# Nanobody substitutions against an Oscillospiraceae acyl carrier protein

Target, an acyl carrier protein from Oscillospiraceae: MNHTETLEKLEKIFHDYKDDLKPGELKPETTFEELDFDSLDVVDLMMACEDEFGVQIPEDAELKTVQDLLNLIEKTEA

Starting nanobody (VHH): QVQLVESGGGLVQPGGSLRLSCAASGFSISGYAMNWYRQVPGQGLEWVTSIYLRGFARYADSVKGRFTVSRDNPKSTVSLQMNSLKPEDTGVYYCMAYPLGRRENGHWGQGTQVTVSS

The two are predicted to dock like this:
Amino acid sequence: MNHTETLEKLEKIFHDYKDDLKPGELKPETTFEELDFDSLDVVDLMMACEDEFGVQIPEDAELKTVQDLLNLIEKTEA
Amino acid sequence: QVQLVESGGGLVQPGGSLRLSCAASGFSISGYAMNWYRQVPGQGLEWVTSIYLRGFARYADSVKGRFTVSRDNPKSTVSLQMNSLKPEDTGVYYCMAYPLGRRENGHWGQGTQVTVSS
């Protein structure tokens, strides 16, 4: 799966989670804190990504930005 | 003994409703993603819906707007409300649970039959 396709799928997952998120507003540098996500929100998003991309995200992953999550997804898809 | 047991299946007419239940024993579902899959006759296993730790739910396109998944962590149950049922919803519905990052540690139920027919 190429980088653009991964980002498109990720944006859809985030929009489904937070329905007031505008298309195109999710950027790699966006932090979860900026989105008002707590640690449990991030766990739910990580689990949705495991299902969507067929990957395994470590329990102890330190994710702060959308880019951090993209990196994990693309690394484990290899 | 860890166990998931589905119930609530049955025979229903097209357009009808059913509510499936999945009861867990031997573990706490609070740390688990809870999933519904279905086995349609003559086809493979099809993902239906997932509900995550805080209640974020995702649905297959074929069931969006008709099915609603919910979880009750204190009762260790997950429910699937199925409305506007169609013949193509016929199948064996399985509950499945897995913890973050350890999907291979997941648990499956034995299934409940749903039949949608005139």
């Amino acid at each position: 799966m190429n980088h653009t396709e991964t980002l498109e799928k990720l944006e859809k997952i985030f929009h489904d989670y937070k329905d007031d998120l505008k298309p195109g507003e999710l950027k790699p540098e966006t932090t979860f804190e900026e989105l008002d996500f707590d640690s449990l929100d991030v766990v739910d998003l990580m689990m949705a990504c495991e299902d969507e991309f067929g990957v395994q995200i470590p329990e102890d992953a330190e994710l702060k930005t959308v880019q951090d999550l993209l990196n994990l997804i693309e690394k484990t898809e290899a | 003994q860890v166990q998931l047991v589905e119930s609530g299946g049955g025979l229903v007419q097209p357009g009808g409703s059913l509510r499936l239940s999945c009861a867990a024993s031997g573990f706490s579902i609070s740390g688990y993603a809870m999933n519904w899959y279905r086995q349609v006759p003559g086809q493979g296993l099809e993902w239906v819906t997932s509900i995550y730790l805080r209640g974020f739910a995702r649905y297959a396109d074929s069931v969006k707007g008709r099915f609603t998944v919910s979880r009750d962590n204190p009762k260790s149950t997950v429910s699937l409300q199925m409305n506007s049922l169609k013949p193509e919803d016929t199948g064996v519905y399985y509950c499945m649970a897995y913890p973050l990052g350890r999907r291979e540690n997941g648990h499956w139920g034995q299934g409940t039959q749903v039949t949608v027919s005139s």

The site was a largely helical surface where the target's hydrophobic L40, V43, M46, M47 and A48 lay among the acidic D44, E50, D51 and E52. The starting binder met it mainly through CDR2 and CDR3. Residues are numbered sequentially along each chain, not by an antibody scheme. All structures and binding changes described here were computed, not observed in experiments. Each trial was made on, and compared with, the working design, meaning the best one up to that point.

Trial 1. Incorporating G101N and R103T in CDR3 was predicted to leave affinity about the same. The backbone of G101 had hydrogen-bonded to target E50, whereas N101 only grazed target E59, and position 103 made no lasting contact in either form. Gains and losses elsewhere may have cancelled: binder R102 gained a hydrogen bond to the backbone of target I57, for example, while binder Y98 lost its bond to target D51. Neither substitution was kept.

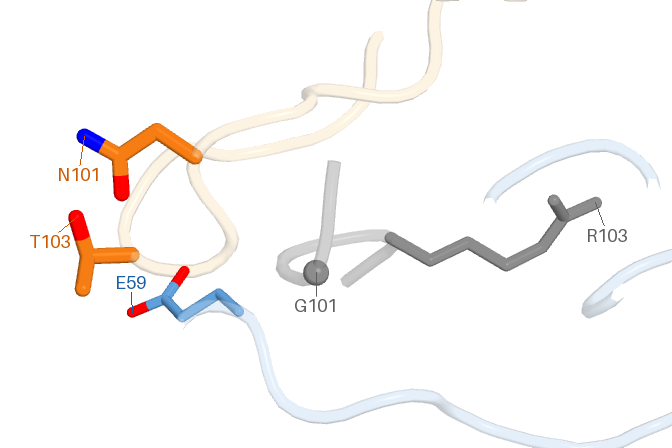
G101N and R103T near target E59, with old side chains in gray, new ones in orange and target residues in blue. Only one of the repeated predictions is pictured each time, with dashes for its possible hydrogen bonds; the discussion ignores those that don't recur across predictions.

Trial 2. What Y52F and G101N did, basically, was reduce predicted binding. In CDR2, Y52 had rested against target D44, M47, A48 and D51 and hydrogen-bonded to D51. The variant could not be placed reliably and was dropped. Since G101N had been tolerated in trial 1, the missing tyrosine hydroxyl was the likelier cause, though it was not tested alone.

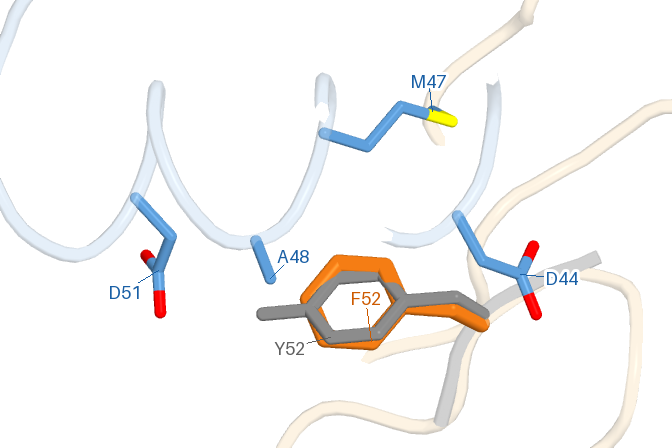
Y52F with target D44, M47, A48 and D51.

Trial 3. Here is what F56R and R102Y did to this binder: they lowered predicted affinity sharply. F56 in CDR2 had lain against target D16, Y17, D44 and A48, while R102 in CDR3 only brushed target Q56. No dependable complex emerged, and the pair was discarded. Arginine may have been a poor replacement for a well-packed ring, even with acids nearby.

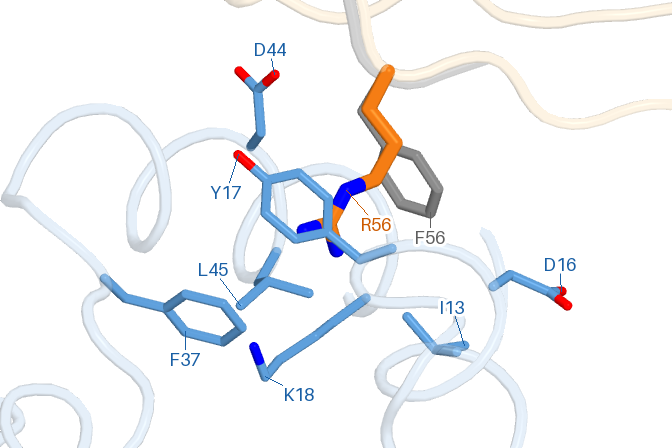
F56R with target I13, D16, Y17, D44 and L45.

Trial 4. Incorporating R54Y and R103K was predicted to reduce affinity greatly. R54 in CDR2 had formed salt bridges with target D38 and D41 and leaned on L40, while binder R103 had no stable partner. Tyrosine cannot form those bridges, but without a trustworthy structure their loss could not be separated from a poor fit of the new side chains. The working design stood.

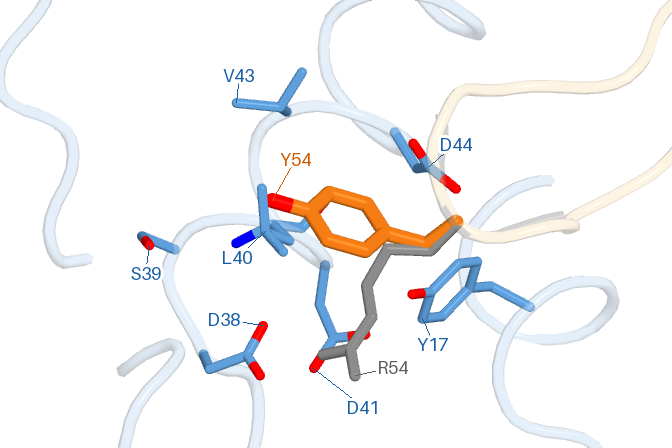
R54Y with target D38, L40, D41, V43 and D44.

Trial 5. What Y52L and Y98D did was cut modelled binding severely. Both binder tyrosines, in CDR2 and CDR3 respectively, had contacted target M47 and hydrogen-bonded to D51. The variant's position was uncertain, and it was not kept. Leucine offers no side-chain hydrogen bond, and aspartate would bring negative charge toward target E50 and D51, so either could have hurt.

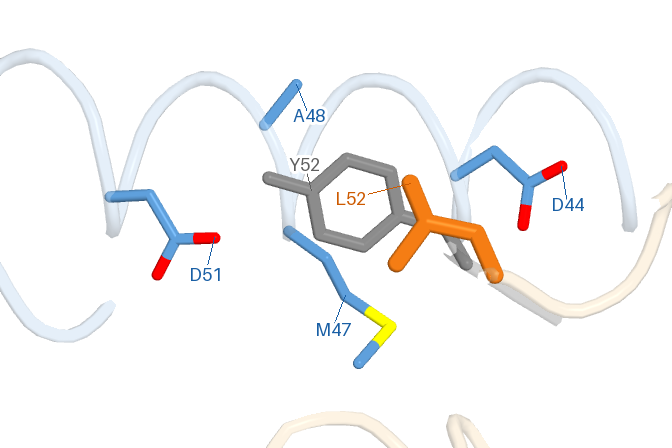
Y52L with target D44, M47, A48 and D51.

Trial 6. Here is what R54S and P99D did: they left predicted affinity far lower. Serine lacks the reach and charge with which R54 had engaged target D38, L40 and D41. P99 had scarcely met target M47, but replacing it may have loosened CDR3 while adding an acid near an acidic surface. No reliable pose was available to distinguish these explanations, and both substitutions were dropped.

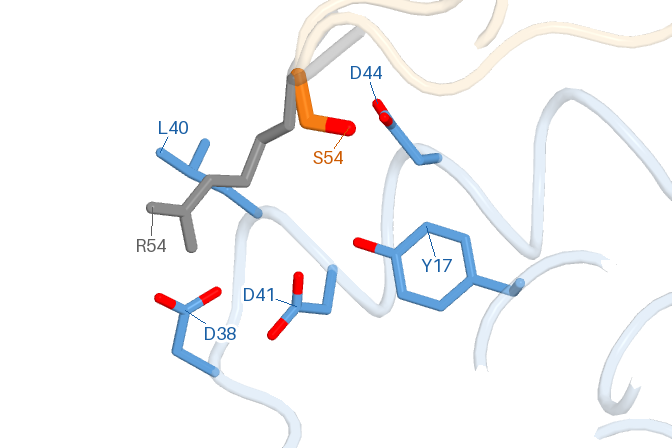
R54S with target Y17, D38, L40, D41 and D44.

Trial 7. Incorporating Y52K and F56M was predicted to weaken binding by a wide margin. The two CDR2 rings had together covered a patch running from target Y17 across D44 and A48 to D51. Flexible chains probably reproduced those flat surfaces poorly, although the variant gave no clear binding arrangement to inspect. It was set aside.

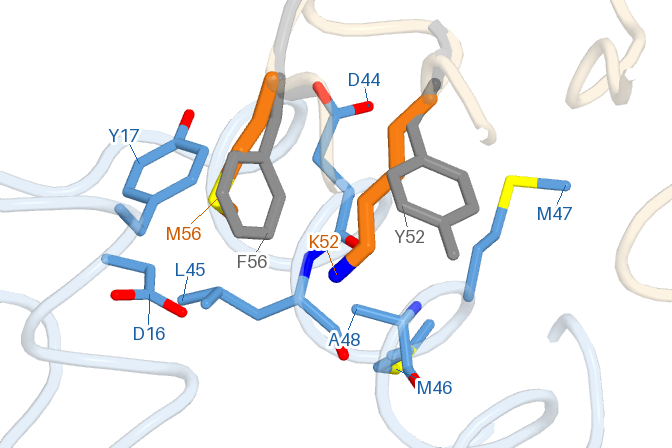
Y52K and F56M with target D16, Y17, D44, M47 and A48.

Trial 8. The effect of R54T and G55I, basically, was to reduce computed binding steeply. Threonine could not retain the salt bridges from R54 to target D38 and D41. G55 had only light contact with target D44, but glycine permits backbone shapes that isoleucine resists, so the CDR2 turn may have been disturbed. The complex could not be modelled with confidence, and neither change was retained.

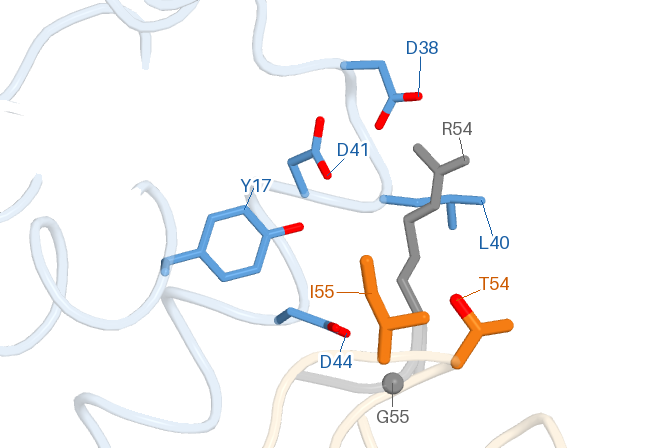
R54T and G55I with target D38, L40, D41 and D44.

Trial 9. Here is what Y98R did to this binder: it raised predicted affinity. Y98 in CDR3 had packed against target M47 and D51, hydrogen-bonding to the M47 backbone and to D51. R98 kept the bond to the backbone and formed salt bridges with target E50 and D51. A long, positive side chain appeared to suit this acidic pair, consistent with the poor result for the aspartate-containing variant in trial 5. Y98R entered the working design.

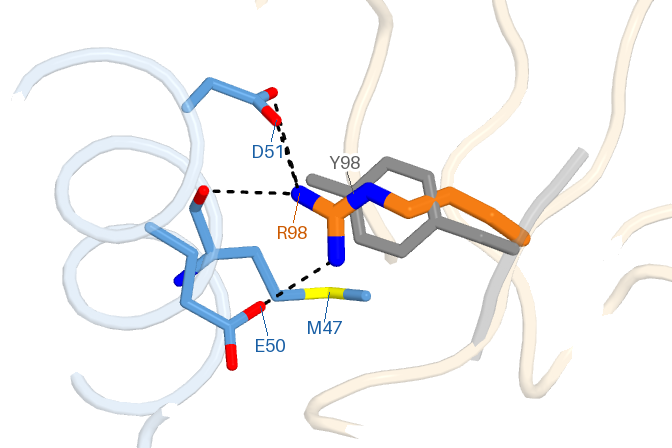
Y98R with target M47, E50 and D51.

Trial 10. Incorporating L53N was predicted to reduce affinity drastically. L53 in CDR2 had sat against target M47, with its backbone hydrogen-bonded to target D44. Asparagine is similar in size but polar, which suggested that this position needed a hydrophobic surface facing the methionine. The variant had no credible placement and was not carried forward.

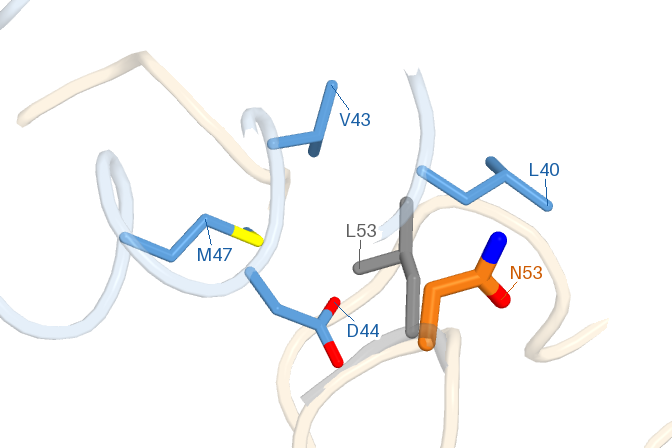
L53N with target L40, V43, D44 and M47.

Trial 11. What A33L and E104L did was make predicted binding much weaker. A33 in CDR1 had touched target M47, whereas E104 in CDR3 had no persistent contact. Leucine at 33 may have crowded the space around the methionine, but the bound arrangement was unresolved and an indirect effect of E104L remained possible. Both were discarded.

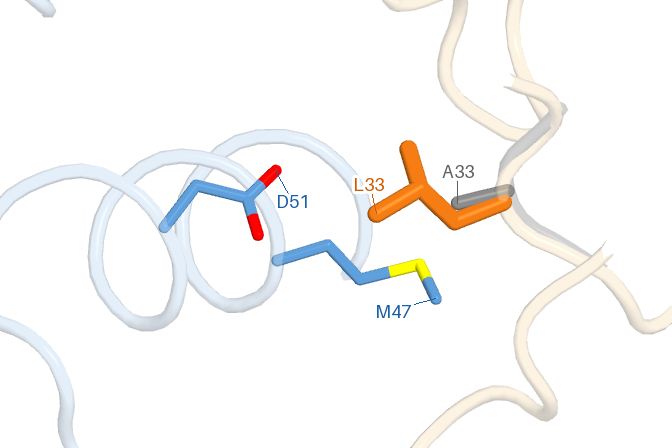
A33L with target M47 and D51.

Trial 12. Here is what R54F and R102Y did: they raised computed affinity. Binder position 54 gave up its salt bridges to target D38 and D41, but the new ring spread over L40, V43 and D44, and the backbone hydrogen bond to D44 survived. Y102 hydrogen-bonded to target D51, where R102 had held no steady contact. Either change could have supplied the gain, and both joined the working design. The salt bridges were thus dispensable here, and the contacts did not explain why the similar R54Y, with a different partner and background, had fared so badly.

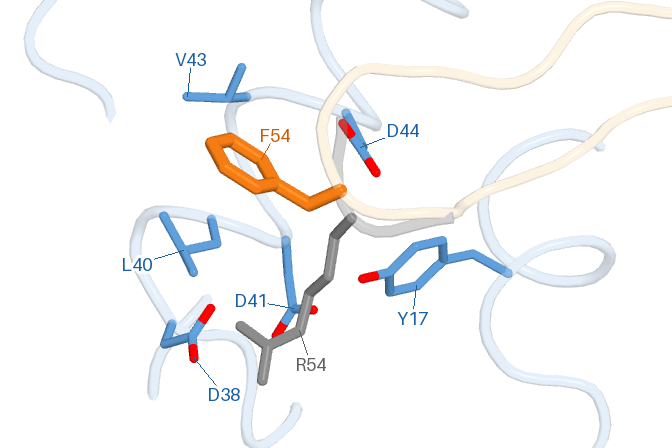
R54F with target D38, L40, D41, V43 and D44.

Trial 13. Incorporating A33P and F54R was predicted to lower affinity greatly. P33 still touched target M47, and R54 recovered the salt bridges to target D38 and D41 while losing the packing against V43 and D44. Elsewhere, the backbones of binder G55 and F56 lost their hydrogen bonds to target D44, and binder L100 came away from M47. Proline, the reversion or both may have unsettled the loops, and the working design was unchanged.

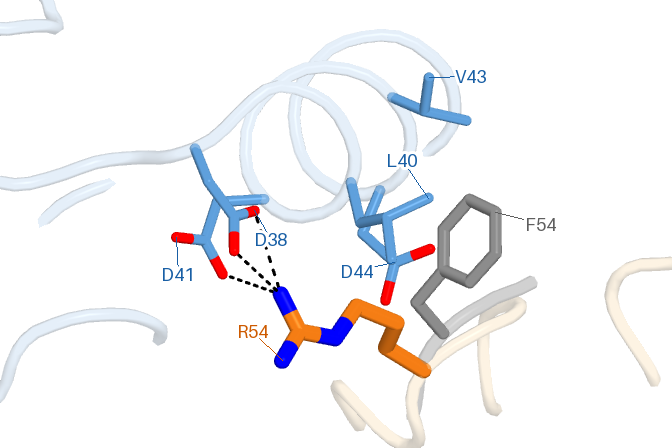
F54R with target D38, L40, D41, V43 and D44.

Trial 14. What L100F and G101S did, basically, was boost predicted binding. In CDR3, L100 had contacted target M46, M47 and E59, whereas F100 lay against V43, M47 and E59. Position 101 exchanged a backbone hydrogen bond to target E50 for a serine hydrogen bond to E59. The broader ring may have covered the hydrophobic patch better, with serine securing its edge, though their contributions were not separated. Both were carried forward.

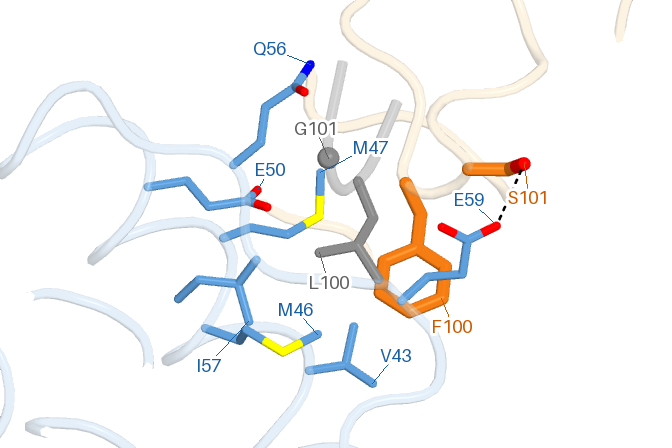
L100F and G101S with target V43, M46, M47, E50 and E59.

Trial 15. Here is what G55A and F56G did to this binder: they lowered modelled affinity severely. Both CDR2 backbones had hydrogen-bonded to target D44, and the F56 ring had nestled among target I13, D16, Y17, D44 and A48. The variant adopted a different pose, with A55 just reaching target E50 and D51 and G56 skimming M47. Losing the ring, altering the turn or both probably removed an anchor. The pair was dropped.

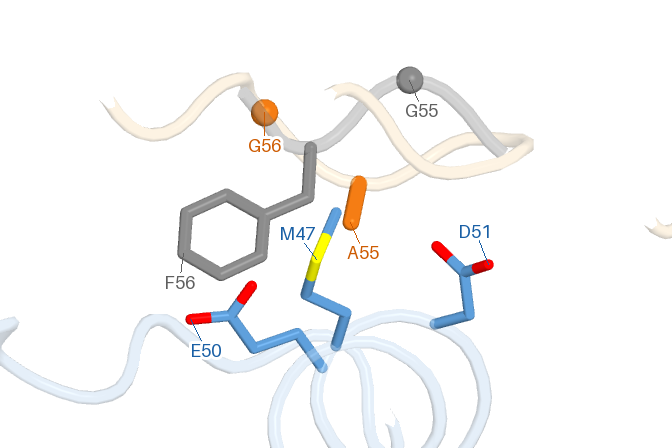
G55A and F56G with target M47, E50 and D51, the old binder overlaid on the variant's pose.

Trial 16. Incorporating F56Q and R58Y was predicted to cause a large loss of affinity. Glutamine put a polar group where F56 had met target I13, Y17 and A48, and tyrosine removed the charge with which binder R58 had paired with target D16 and E52. Either CDR2 change was a plausible cause, but no convincing complex was obtained. Neither was kept.

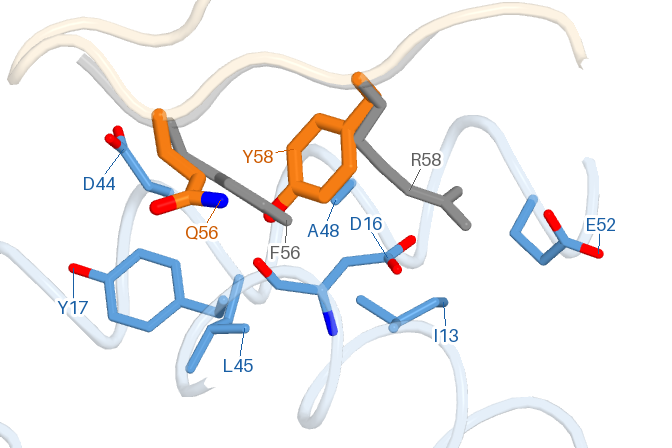
F56Q and R58Y with target I13, D16, Y17, A48 and E52.

Trial 17. What F56Y did was reduce predicted binding sharply. Y56 still contacted target I13, D16 and A48 and gained a hydrogen bond to E52. However, it lost the packing against target Y17 and D44 and the backbone bond to D44, while binder R58 lost its salt bridge to D16. Accommodating the hydroxyl apparently shifted the ring at a cost that the new bond could not repay. F56 stayed in the working design.

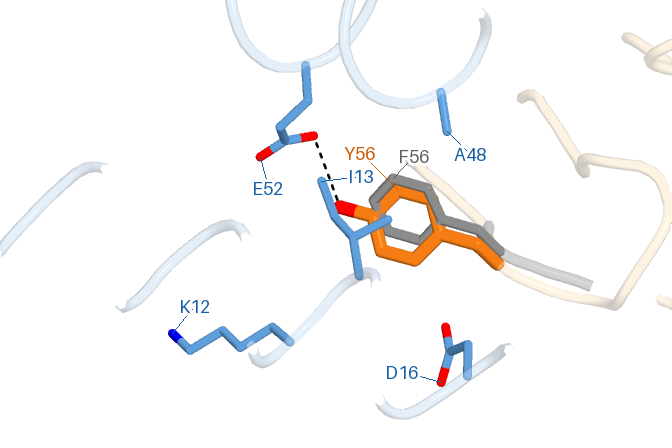
F56Y with target K12, I13, D16, A48 and E52.

Trial 18. Here is what F100N and Y102H did: they kept predicted affinity roughly unchanged. N100 retained contact with target M47 but not V43 or E59. Y102, which by then rested on target E59, gave way to a histidine that hydrogen-bonded to E50 and packed against E50, Q56 and I57. Binder S101 switched to bonding E59 through its backbone, and binder A33 lost contact with M47. The gains at 102 may have offset the losses, and the pair was not adopted.

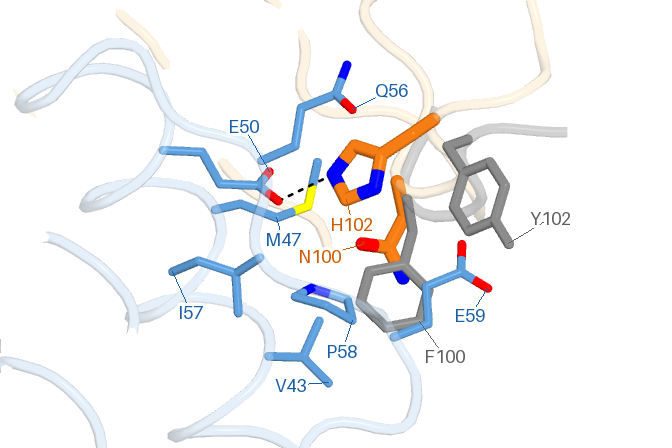
F100N and Y102H with target V43, M47, E50, Q56, I57 and E59.

The best design overall was that of trial 14, carrying R54F, Y98R, L100F, G101S and R102Y. It was predicted to bind far better than the starting nanobody, and its interface was modelled with confidence.

Final sequence: QVQLVESGGGLVQPGGSLRLSCAASGFSISGYAMNWYRQVPGQGLEWVTSIYLFGFARYADSVKGRFTVSRDNPKSTVSLQMNSLKPEDTGVYYCMARPFSYRENGHWGQGTQVTVSS

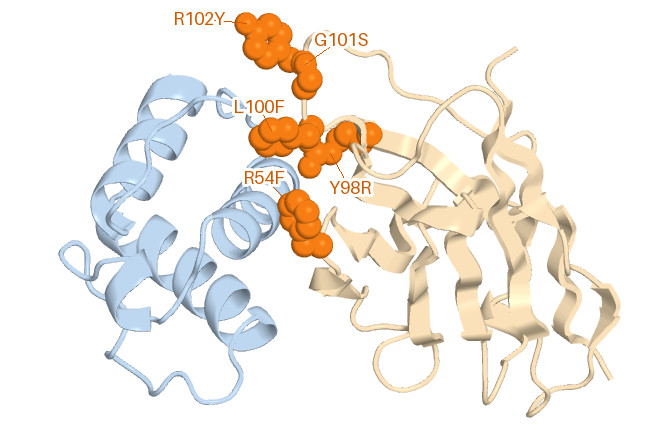
The whole final complex, with the target in pale blue, the binder in pale orange and side chains that differ from the start as orange spheres.

Against this target, the predictions favored a binder that covered the hydrophobic patch around M47 and supplied partners for the neighbouring acids. CDR2 carried much of the interface, with the backbone of binder residues 53 to 56 hydrogen-bonding to target D44. The preferred residues were tyrosine at 52 to bond with target D51, hydrophobic leucine at 53 against M47, and phenylalanine at 56 beside I13, Y17 and A48. The best design also had phenylalanine at 54 over target L40 and V43, arginine at 58 facing D16 and E52, and small residues at 33 and 55.

In CDR3, the clearest predicted preference was for arginine at 98, paired with target E50 and D51. Binder F100, S101 and Y102 gathered around target E59, but each arrived in a paired change, and this stretch tolerated alternatives.

The predictions argued most directly against polar asparagine at 53 and even an added hydroxyl at 56. Paired trials also cautioned against replacing binder Y52, changing A33 or G55, and putting acids at 98 or 99. Positive charge was not favored everywhere on this acidic target: variants that traded the rings at 52, 54 or 56 for lysine or arginine, each alongside another substitution, were all predicted to bind far more weakly.